# An antibody Fv against a Bacteroidota pyrophosphokinase

The starting design is an antibody Fv modelled against 2-amino-4-hydroxy-6-hydroxymethyldihydropteridine pyrophosphokinase from Bacteroidota. All structures and binding effects here are computed predictions, not experimental findings.

Starting design: VH: EVQLVQSGAEVKKPGSSVKVSCKASGYTFTKLWMHWVRQAPGQGLEWIGEIDPKDGETKYNQKFKDRATLTVDKSTSTAYMELSSLRSEDTAVYYCARSESWISLRPFDVWGQGTLVTVSS VL: DIQMTQSPSSVSASVGDRVTITCKASQSVEILLAWYQQKPGKSPKLLIYKADTLESGVPSRFSDSGSGTDFTLTISSLQPEDFATYFCQQDYDYPLTFGGGTKVEIK

Target: MDTHRCLLCMGSNSDGDLHLRHAREALTDAFPGIHFGMLMITDAVGSTYRSPFYNQLAVFSTDLPPEYIHRRCKKIEREEGRSREDKRTGIVKLDIDLLKYDRRILKKEDMKRDYILEGIKGM

Here is the predicted structure of the unmutated complex.
């Protein structure tokens, strides 16, 4: 079975330390061997978001295709309490995005952001 | 000065194996990835595989999966490529080349000098 | 596998000429395209990556344009040291693959 290397980013602008801690636990259960990068804080510039984002990159390997990884990430977001109501008010308890699957770029605009590029250096 | 220095040319018979070495210097061996690429005489380049020296994790071109083995020796900062069941069409110059990890968008920035492997009876 | 097709296979040119080399991928590689220069008896040398980013120390006469499937390497004014074979390489999906090469020869 071929395994695939994955890069994901998780973020939160509401109790970010707590929500990212819970996310790390859930992701470790879902993807054994996952390795987390440095915790990063970015400004909530030019948006409806009220608070700075806590962000963290992670890498892992899996034999699962991208759509299954996406579904698992969505499940973790919902278990952490992410809701449509929070999203409308600019609250993001947890957001988990798959950025790369092997060398393929799945989130092209995110991969251009300075904090992502800096975070990658620490991986 | 960053360098990748490869072992010397080899002449092999069909059915045998070859192991080419690539000694790295001038940088932290475990922080960057190593690739192997070959070039048949007068031909283009063909990627064989990659290895992360930190933990030995590999990925291979499917064409070589059953015959190629990439390894590293961290204590000597040396990468190895072994190719088994050699055929005449495996005659090529074999290069090691380093890159940043699979996450990076910058590919092979430093190459070894190449090792000619000739397979003939 | 993603097939990379270069054209032309060779070009004869004089010092000072503008030379263009094309590289076509069998499917989108987005911006994950690199170019290498190889002189006879030497290993390849990285010129451009991310489709438009010049490697440190590479002269500004080298440039690339394109994204997706169609890419073009341009040498704006050919110099004596530029006579070589040029290869494109996609860095988008495994296995990593190269174009067949374009030999730039003195006229």
């Amino acid at each position: 079975m071929d395994t695939h290397r994955c890069l994901l980013c998780m973020g939160s602008n509401s109790d970010g330390d707590l929500h990212l801690r819970h996310a790390r636990e859930a992701l470790t259960d879902a993807f054994p061997g996952i390795h987390f990068g440095m915790l990063m804080i970015t400004d909530a510039v030019g948006s409806t978001y009220r608070s700075p984002f806590y962000n963290q990159l992670a890498v892992f390997s899996t034999d699962l295709p991208p759509e299954y990884i996406h579904r698992r990430c969505k499940k973790i977001e919902r278990e952490e309490g992410r809701s449509r109501e929070d999203k409308r008010t600019g609250i993001v308890k947890l957001d988990i995005d798959l950025l790369k699957y092997d060398r393929r770029i799945l989130k092209k605009e995110d991969m251009k952001r300075d904090y992502i590029l800096e975070g990658i250096k620490g991986m | 000065e960053v360098q990748l220095v490869q072992s010397g040319a080899e002449v092999k018979k069909p059915g045998s194996s070859v192991k080419v070495s690539c000694k790295a210097s001038g940088y932290t061996f475990t922080k960057l990835w190593m690739h192997w690429v070959r070039q048949a005489p007068g031909q283009g380049l063909e990627w064989i595989g990659e290895i992360d020296p930190k933990d030995g994790e590999t990925k291979y071109n499917q064409k070589f999966k059953d015959r190629a083995t990439l390894t590293v020796d961290k204590s000597t900062s040396t990468a190895y490529m072994e190719l088994s069941s050699l055929r005449s069409e495996d005659t090529a110059v074999y290069y090691c080349a380093r890159s940043e990890s699979w996450i990076s968008l910058r590919p092979f920035d430093v190459w070894g000098q190449g090792t000619l492997v000739t397979v003939s009876s | 596998d993603i097939q990379m097709t270069q054209s032309p296979s060779s070009v004869s040119a004089s010092v000072g000429d503008r030379v263009t080399i094309t590289c076509k991928a069998s499917q989108s590689v987005e911006i994950l395209l690199a170019w290498y220069q190889q002189k006879p008896g030497k290993s390849p040398k990285l010129l451009i990556y991310k489709a438009d980013t010049l490697e440190s120390g590479v002269p500004s006469r080298f440039s690339d344009s394109g994204s997706g499937t169609d890419f073009t390497l341009t040498i704006s004014s050919l110099q004596p040291e530029d006579f070589a074979t040029y290869f494109c390489q996609q860095d988008y999906d495994y296995p990593l693959t190269f174009g067949g090469g374009t030999k730039v020869e003195i006229k």

Numbering is sequential along each chain, and binder residues are marked heavy or light. Heavy Trp102 and Ile103, in CDR-H3, lie against the strand carrying target Leu7. Heavy Glu50, heavy Glu57 and light Asp91 form salt bridges around target Arg5 and Arg103, while the light chain follows the target loop from Asp102 to Ile105. Each design is made from, and compared with, the best so far, called the parent.

Design 1. Heavy W33K + I103V and light D91S + Y94R alter residues touching, respectively, target Arg5; Leu7 and Ile120; Arg103; and Arg5, Asp102 and Arg103. If built, would this design beat the parent at binding? Prediction: Probably not; it would fall far short. No reliable pose emerges. Adding positive charges and removing an acid beside two arginines may cause repulsion, but no single substitution can be blamed.

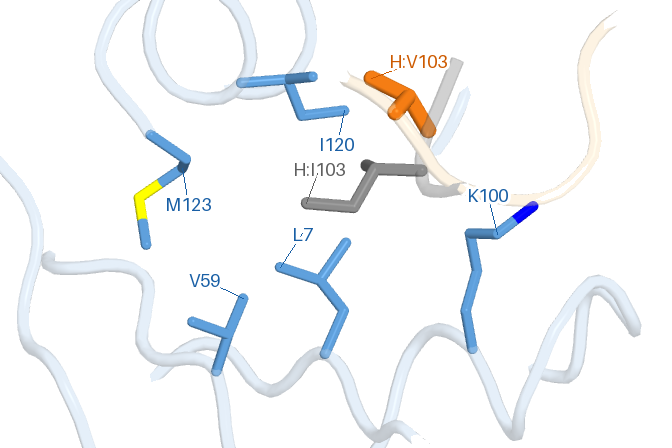
Heavy I103V, laid onto the parent's pose, with the old side chain gray, the new one orange, and target Leu7, Val59, Lys100, Ile120 and Met123 blue. Here and below, any dashes link polar atoms that lie close in one sampled model; a bond that most other predictions lack is treated as absent in the text.

Design 2. Heavy I103F puts an aromatic ring where isoleucine rests against target Leu7 and Ile120. Is it an upgrade for binding? Prediction: No, a large downgrade. The Fv cannot be placed with confidence, perhaps because the rigid ring fits poorly between the target's strand and helix.

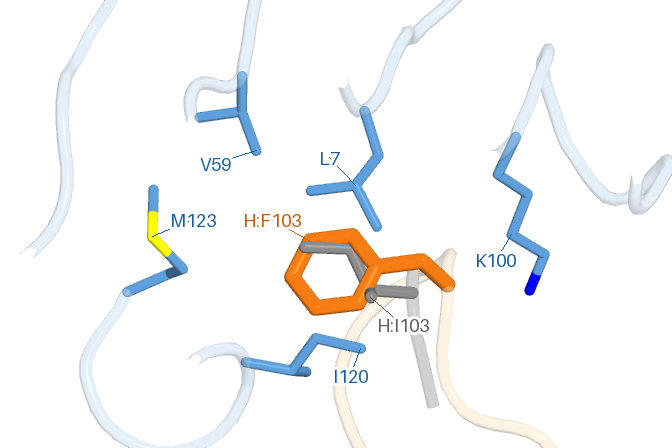
Heavy I103F with target Leu7, Val59 and Ile120.

Design 3. Heavy I103W changes the same isoleucine, while light L32G + D91W + Y92D replace residues contacting target Ile105, Arg103 and Arg104, respectively. How does this design stack up on binding? Prediction: Far behind the parent. Its pose is uncertain. Crowding, lost packing and a lost salt bridge are all plausible causes that cannot be separated here.

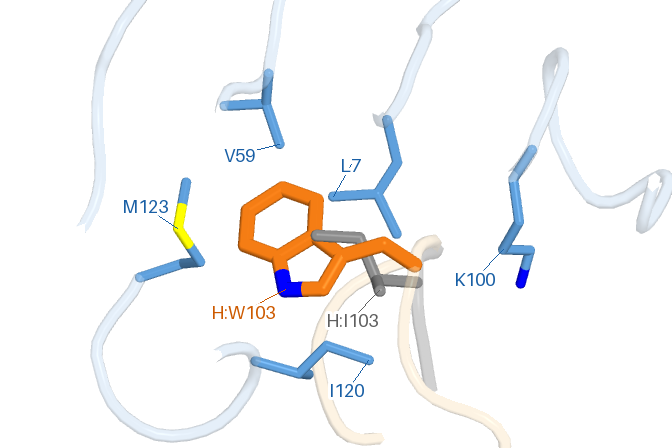
Heavy I103W with target Leu7, Ile120 and Met123.

Design 4. Heavy T58I changes a CDR-H2 threonine that only grazes target Arg5. Would it be a step backward? Prediction: No, more like standing still. The isoleucine makes no lasting contact. Elsewhere, light Ile31 reaches target Lys108 and heavy Lys59 no longer holds its charge near target Arg5, but light Tyr92 loses its backbone hydrogen bond to target Arg104. These shifts may cancel.

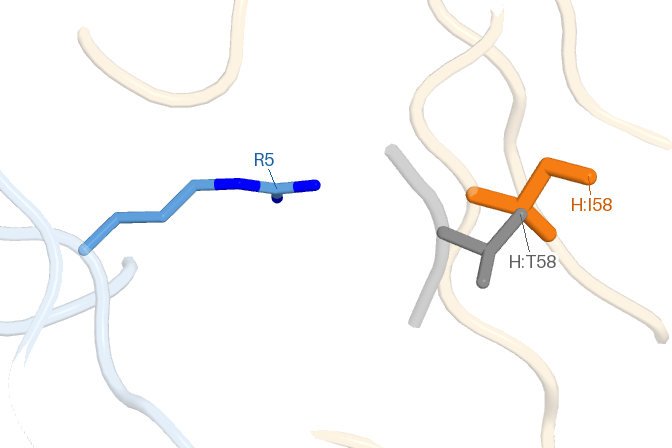
Heavy T58I with target Arg5.

Design 5. Heavy H35Y + E50H + I103V come with light E30F. Heavy Glu50 bridges target Arg5 and Arg103, and heavy Ile103 meets target Leu7 and Ile120. Heavy His35 only brushes target Arg103, as light Glu30 does target Ile105 and Lys108. Can this design be ordered without fear of losing binding? Prediction: No, binding likely drops sharply. No dependable pose is found. Losing the glutamate's salt bridges is one possible cause among several.

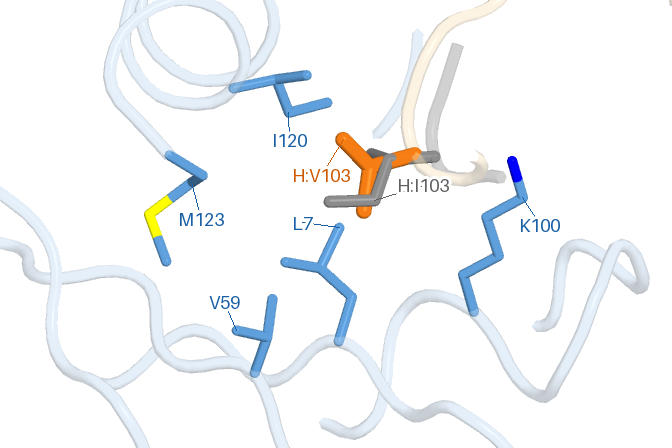
Heavy I103V with target Leu7, Val59 and Ile120.

Design 6. Light Y94R, alone this time, replaces the CDR-L3 tyrosine that hydrogen-bonds to target Arg5 and Arg103 and lies against target Asp102 and Arg103. Does the design bind less or more avidly than the parent? Prediction: Far less avidly. The pose is unresolved, plausibly because a positive charge now faces two arginines and the ring's packing is gone. This substitution could suffice to explain design 1.

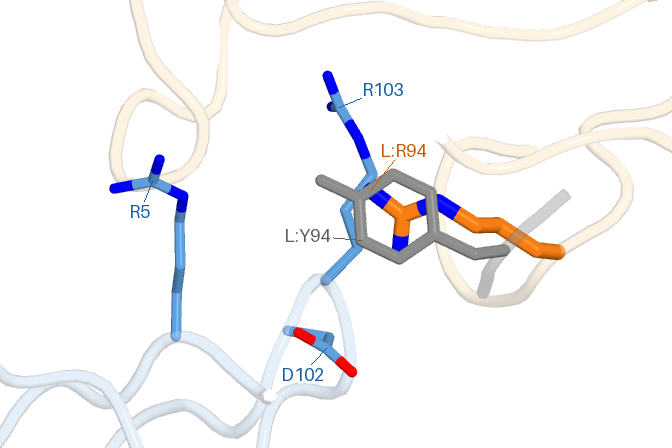
Light Y94R with target Arg5, Asp102 and Arg103.

Design 7. Heavy E50Q neutralizes the CDR-H2 acid paired with target Arg5 and Arg103. If made, would it outbind the parent? Prediction: Probably not; it would fall short by a wide margin. There is no trustworthy pose. Glutamine nearly preserves glutamate's shape, so the negative charge is probably what matters.

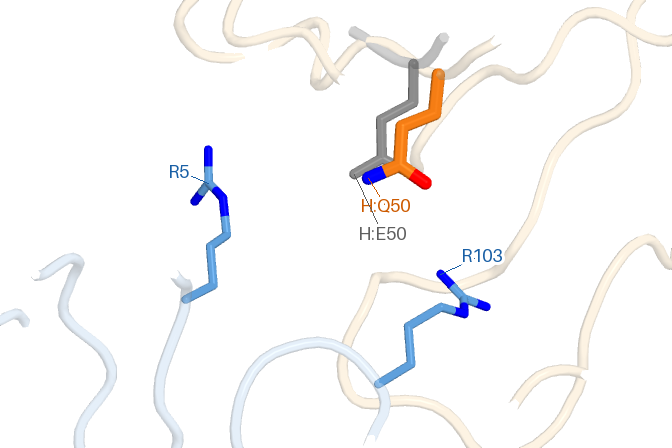
Heavy E50Q with target Arg5 and Arg103.

Design 8. Heavy W33E puts an acid in CDR-H1 where tryptophan leans on target Arg5. Is that an upgrade for binding? Prediction: No, a sideways move. The glutamate forms a salt bridge with target Arg103, but target Arg5 loses its bridge to heavy Glu57 and its contact with heavy Lys59. One charge pair seems to be traded for another.

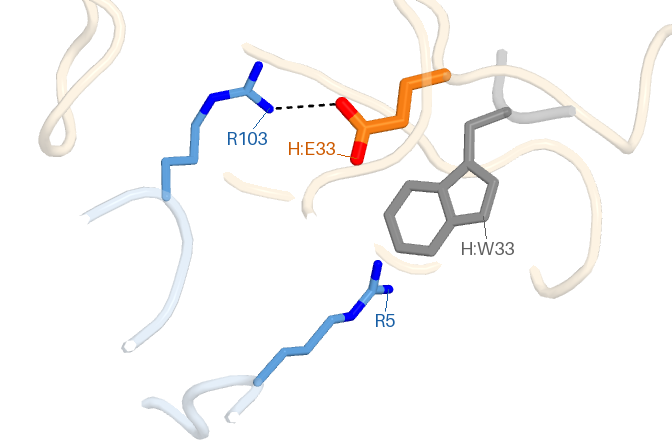
Heavy W33E with target Arg5 and Arg103.

Design 9. Heavy W33Y + E57N + S101D + R106K changes the tryptophan and a glutamate that engage target Arg5, plus two CDR-H3 residues without stable target contacts. How does its binding compare with the parent's? Prediction: Far behind. With no settled pose, contacts cannot explain the loss. A weaker hold on target Arg5 or a reshaped CDR-H3 might contribute.

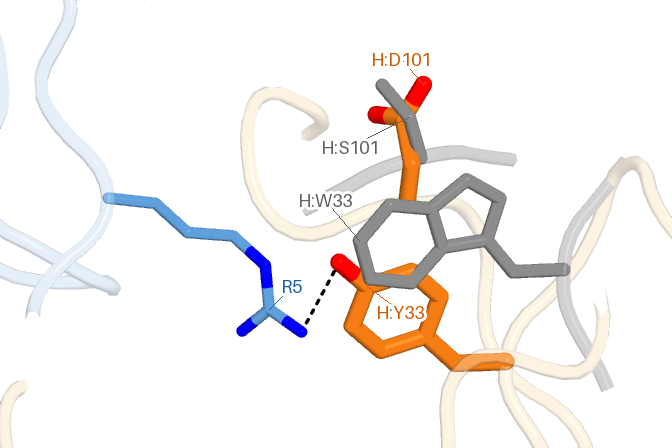
Heavy W33Y + S101D with target Arg5.

Design 10. Light Y92N shrinks a CDR-L3 residue that lies against target Arg104 and shares a backbone hydrogen bond with it. Would this set the binder back? Prediction: No, it is a step forward. Asparagine keeps the packing, though not the hydrogen bond. Light Ile31 now meets target Ile105, and heavy Lys59 stops resting on target Arg5. The smaller side chain may let the light chain settle better along the target loop. This design becomes the parent.

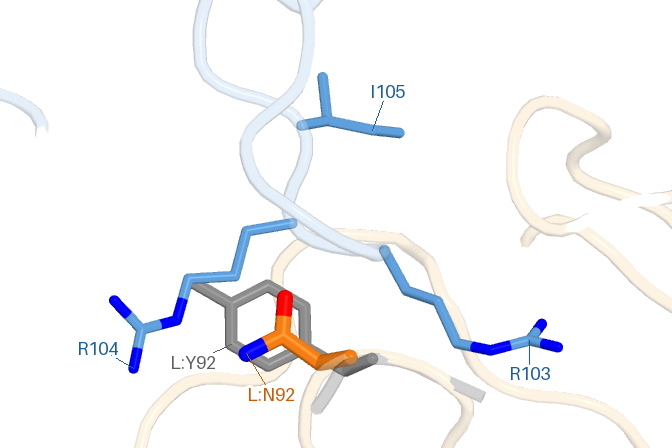
Light Y92N with target Arg103, Arg104 and Ile105.

Design 11. Heavy L32Y + W33I + E57F come with light D91S. Heavy Leu32 has no persistent contact, heavy Trp33 and Glu57 engage target Arg5, and light Asp91 forms a salt bridge with target Arg103. Can this be ordered without worrying about binding? Prediction: Yes, binding should improve. Heavy Phe57 covers target Thr3 and Arg5, heavy Tyr32 stays clear, and heavy Ile33 and light Ser91 make only glancing contact. Heavy Asp52 gains a salt bridge to target Arg5 and light Asn92 hydrogen-bonds to the backbone of target Ile105, while light Leu96 leaves target Arg103. Giving target Arg5 a new ring and a new acid as partners may help, though the substitutions are not separated here. All four carry forward.

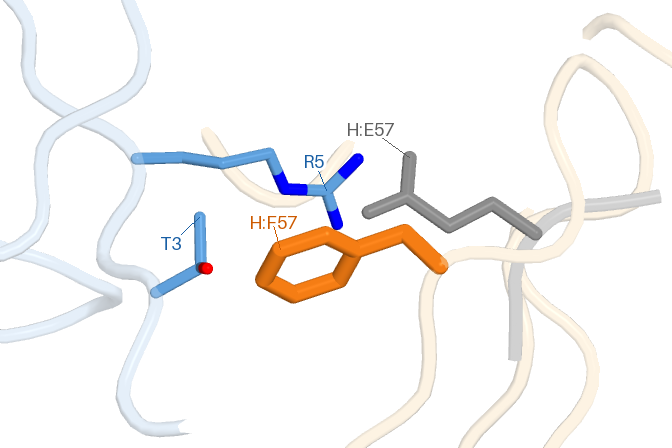
Heavy E57F with target Thr3 and Arg5.

Design 12. Heavy F57E restores the original glutamate where the ring covers target Thr3 and Arg5. Does this design bind less or more avidly than the parent? Prediction: Much less avidly. The glutamate hydrogen-bonds to target Thr3 but does not recover its old salt bridge. With heavy Asp52 already paired to target Arg5, packing appears more useful here than another acid.

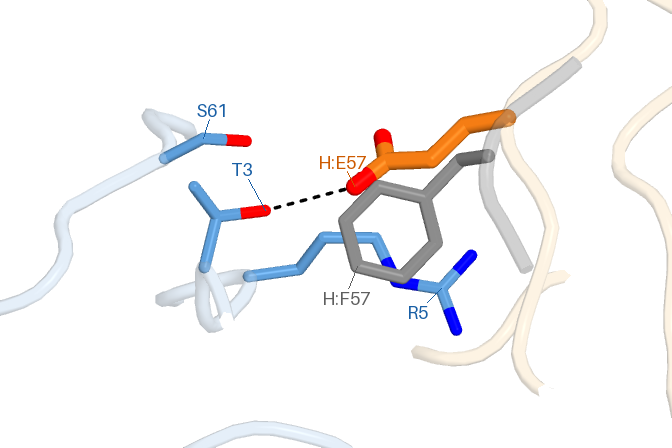
Heavy F57E with target Thr3, Arg5 and Ser61.

Design 13. Heavy F108Q replaces a phenylalanine at the base of CDR-H3 that has no regular contact with the target. If built, would it beat the parent at binding? Prediction: Most likely, yes. The glutamine also stays off the target, while light Ile31 gains contact with target Lys108. The contacts do not readily explain the gain; a shift in the loop or in chain pairing is possible. This design becomes the parent.

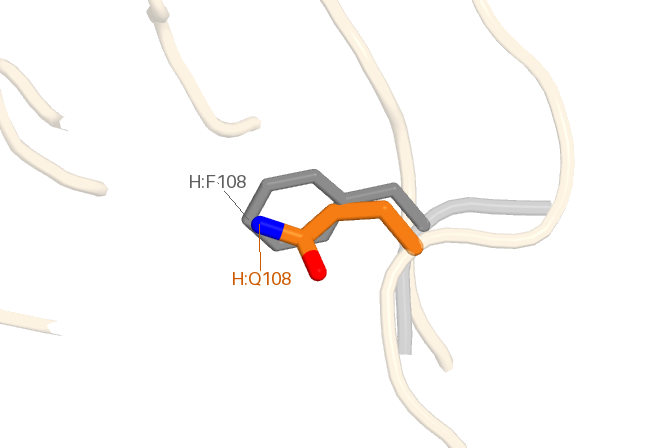
Heavy F108Q, with no target residue near enough to draw.

Design 14. Heavy H35R puts a long, positive side chain where histidine just brushes target Arg103. Is it an upgrade for binding? Prediction: No, a severe downgrade. The two arginines sit close together, and heavy Glu50 loses its salt bridge to target Arg103. Some packing against target Ile105 and Met111 also goes. New backbone hydrogen bonds to target Arg103 apparently cannot offset the repulsion and these losses.

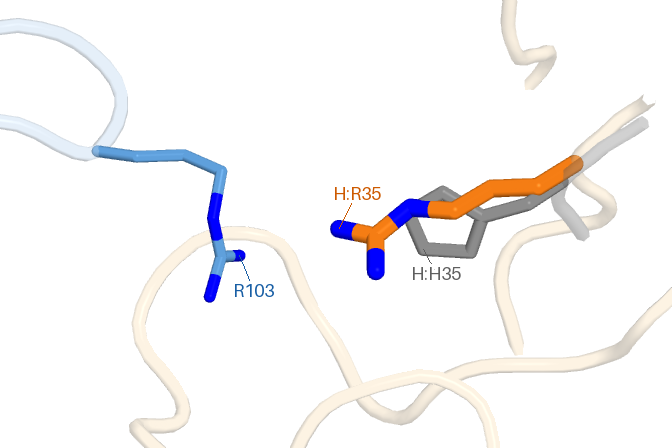
Heavy H35R with target Arg103.

Design 15. Light E30Y changes a CDR-L1 glutamate that now rests on target Ile105. How does it stack up against the parent on binding? Prediction: Roughly level. Tyrosine touches target Ile105 and Lys108, but light Ile31 loses both contacts and heavy Leu105 leaves target Met111. Packing seems to be redistributed with no net gain, and the parent stays.

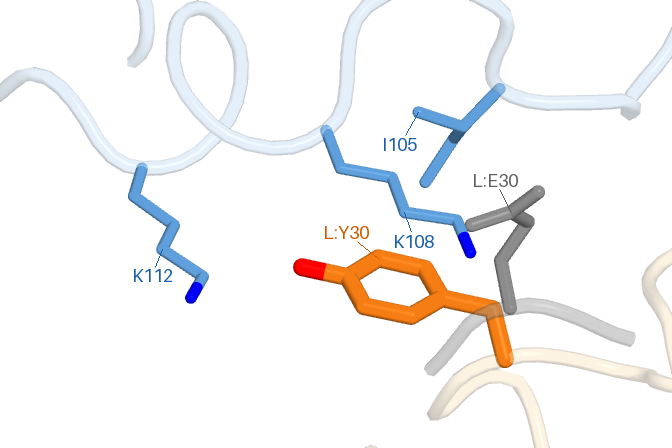
Light E30Y with target Ile105, Lys108 and Lys112.

Design 16. Heavy F57N puts a small amide in place of the ring lying on target Thr3 and Arg5. Would it be a step backward? Prediction: Yes, binding worsens. Asparagine touches and hydrogen-bonds to target Arg5 but no longer covers target Thr3. As in design 12, a hydrogen bond seems a poor exchange for the ring's broad surface.

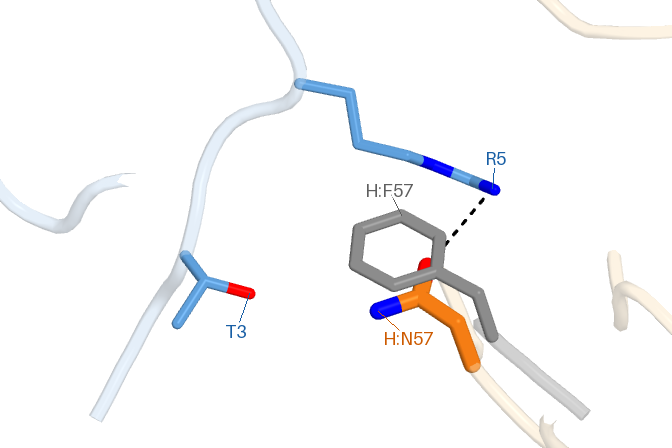
Heavy F57N with target Thr3 and Arg5.

Design 17. Heavy I103L moves the branch point of a side chain that now touches target Leu7, Ile120 and Met123. Can it be ordered without fear of losing binding? Prediction: Yes, binding should hold steady. Leucine keeps those partners and adds target Val59, while heavy Leu105 loses target Met111 and light Ile31 loses target Ile105 and Lys108. The patch appears to accept either aliphatic shape, and the parent is retained.

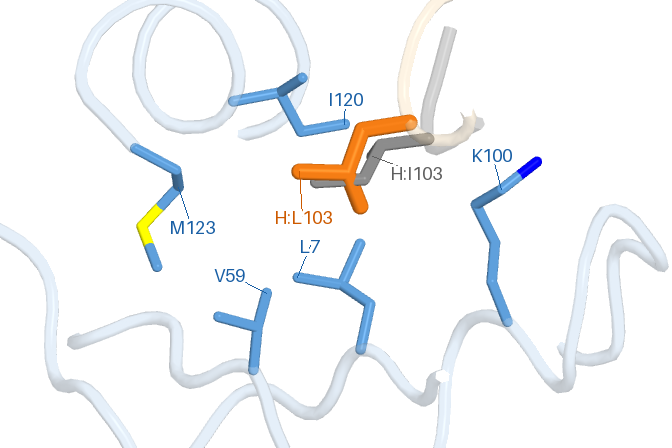
Heavy I103L with target Leu7, Val59, Ile120 and Met123.

The best overall is design 13, predicted to bind far better than the start, with a confidently modelled interface. It carries heavy L32Y + W33I + E57F + F108Q and light D91S + Y92N.

Final design: VH: EVQLVQSGAEVKKPGSSVKVSCKASGYTFTKYIMHWVRQAPGQGLEWIGEIDPKDGFTKYNQKFKDRATLTVDKSTSTAYMELSSLRSEDTAVYYCARSESWISLRPQDVWGQGTLVTVSS VL: DIQMTQSPSSVSASVGDRVTITCKASQSVEILLAWYQQKPGKSPKLLIYKADTLESGVPSRFSDSGSGTDFTLTISSLQPEDFATYFCQQSNDYPLTFGGGTKVEIK

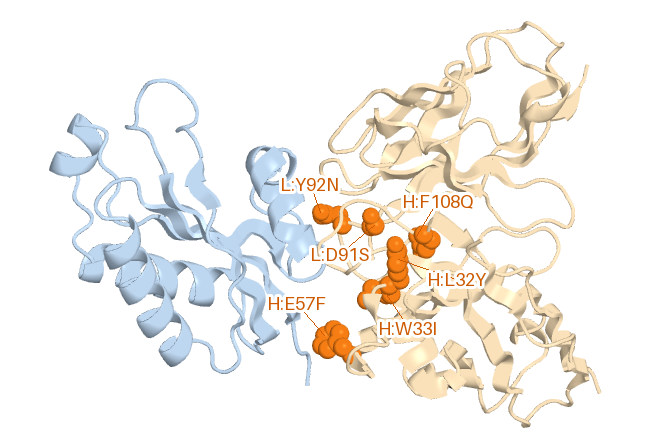
The whole final complex, with the target pale blue, the binder pale orange and side chains that differ from the start as orange spheres.

Against this target, the predictions favor well-placed acids and aromatic rings around its arginines. Target Arg103 is best served by a negative charge at heavy 50 and by light Tyr94, which supplies both packing and a hydrogen bond. Target Arg5 pairs with heavy Asp52 and lies against heavy Phe57, which outperforms both glutamate and asparagine. Not every salt bridge is needed, since the best design does without those of heavy Glu57 and light Asp91.

The hydrophobic patch at target Leu7, Ile120 and Met123 favors isoleucine or leucine at heavy 103. Along target Arg104 and Ile105, asparagine is preferred to tyrosine at light 92, and away from the interface glutamine is preferred at heavy 108, for unclear reasons. Heavy Trp102 packs broadly across the target's strands, and heavy Lys59 and light Asp93 pair with target Asp102 and Arg104, respectively, though no substitution tests these three. Heavy 33, heavy 58 and light 30 each tolerate the single substitution tried.

The predictions argue against positive charge near target Arg103 at heavy 35 or light 94, against neutralizing heavy Glu50, against a bulky ring at heavy 103, and against trading the ring at heavy 57 for a polar side chain.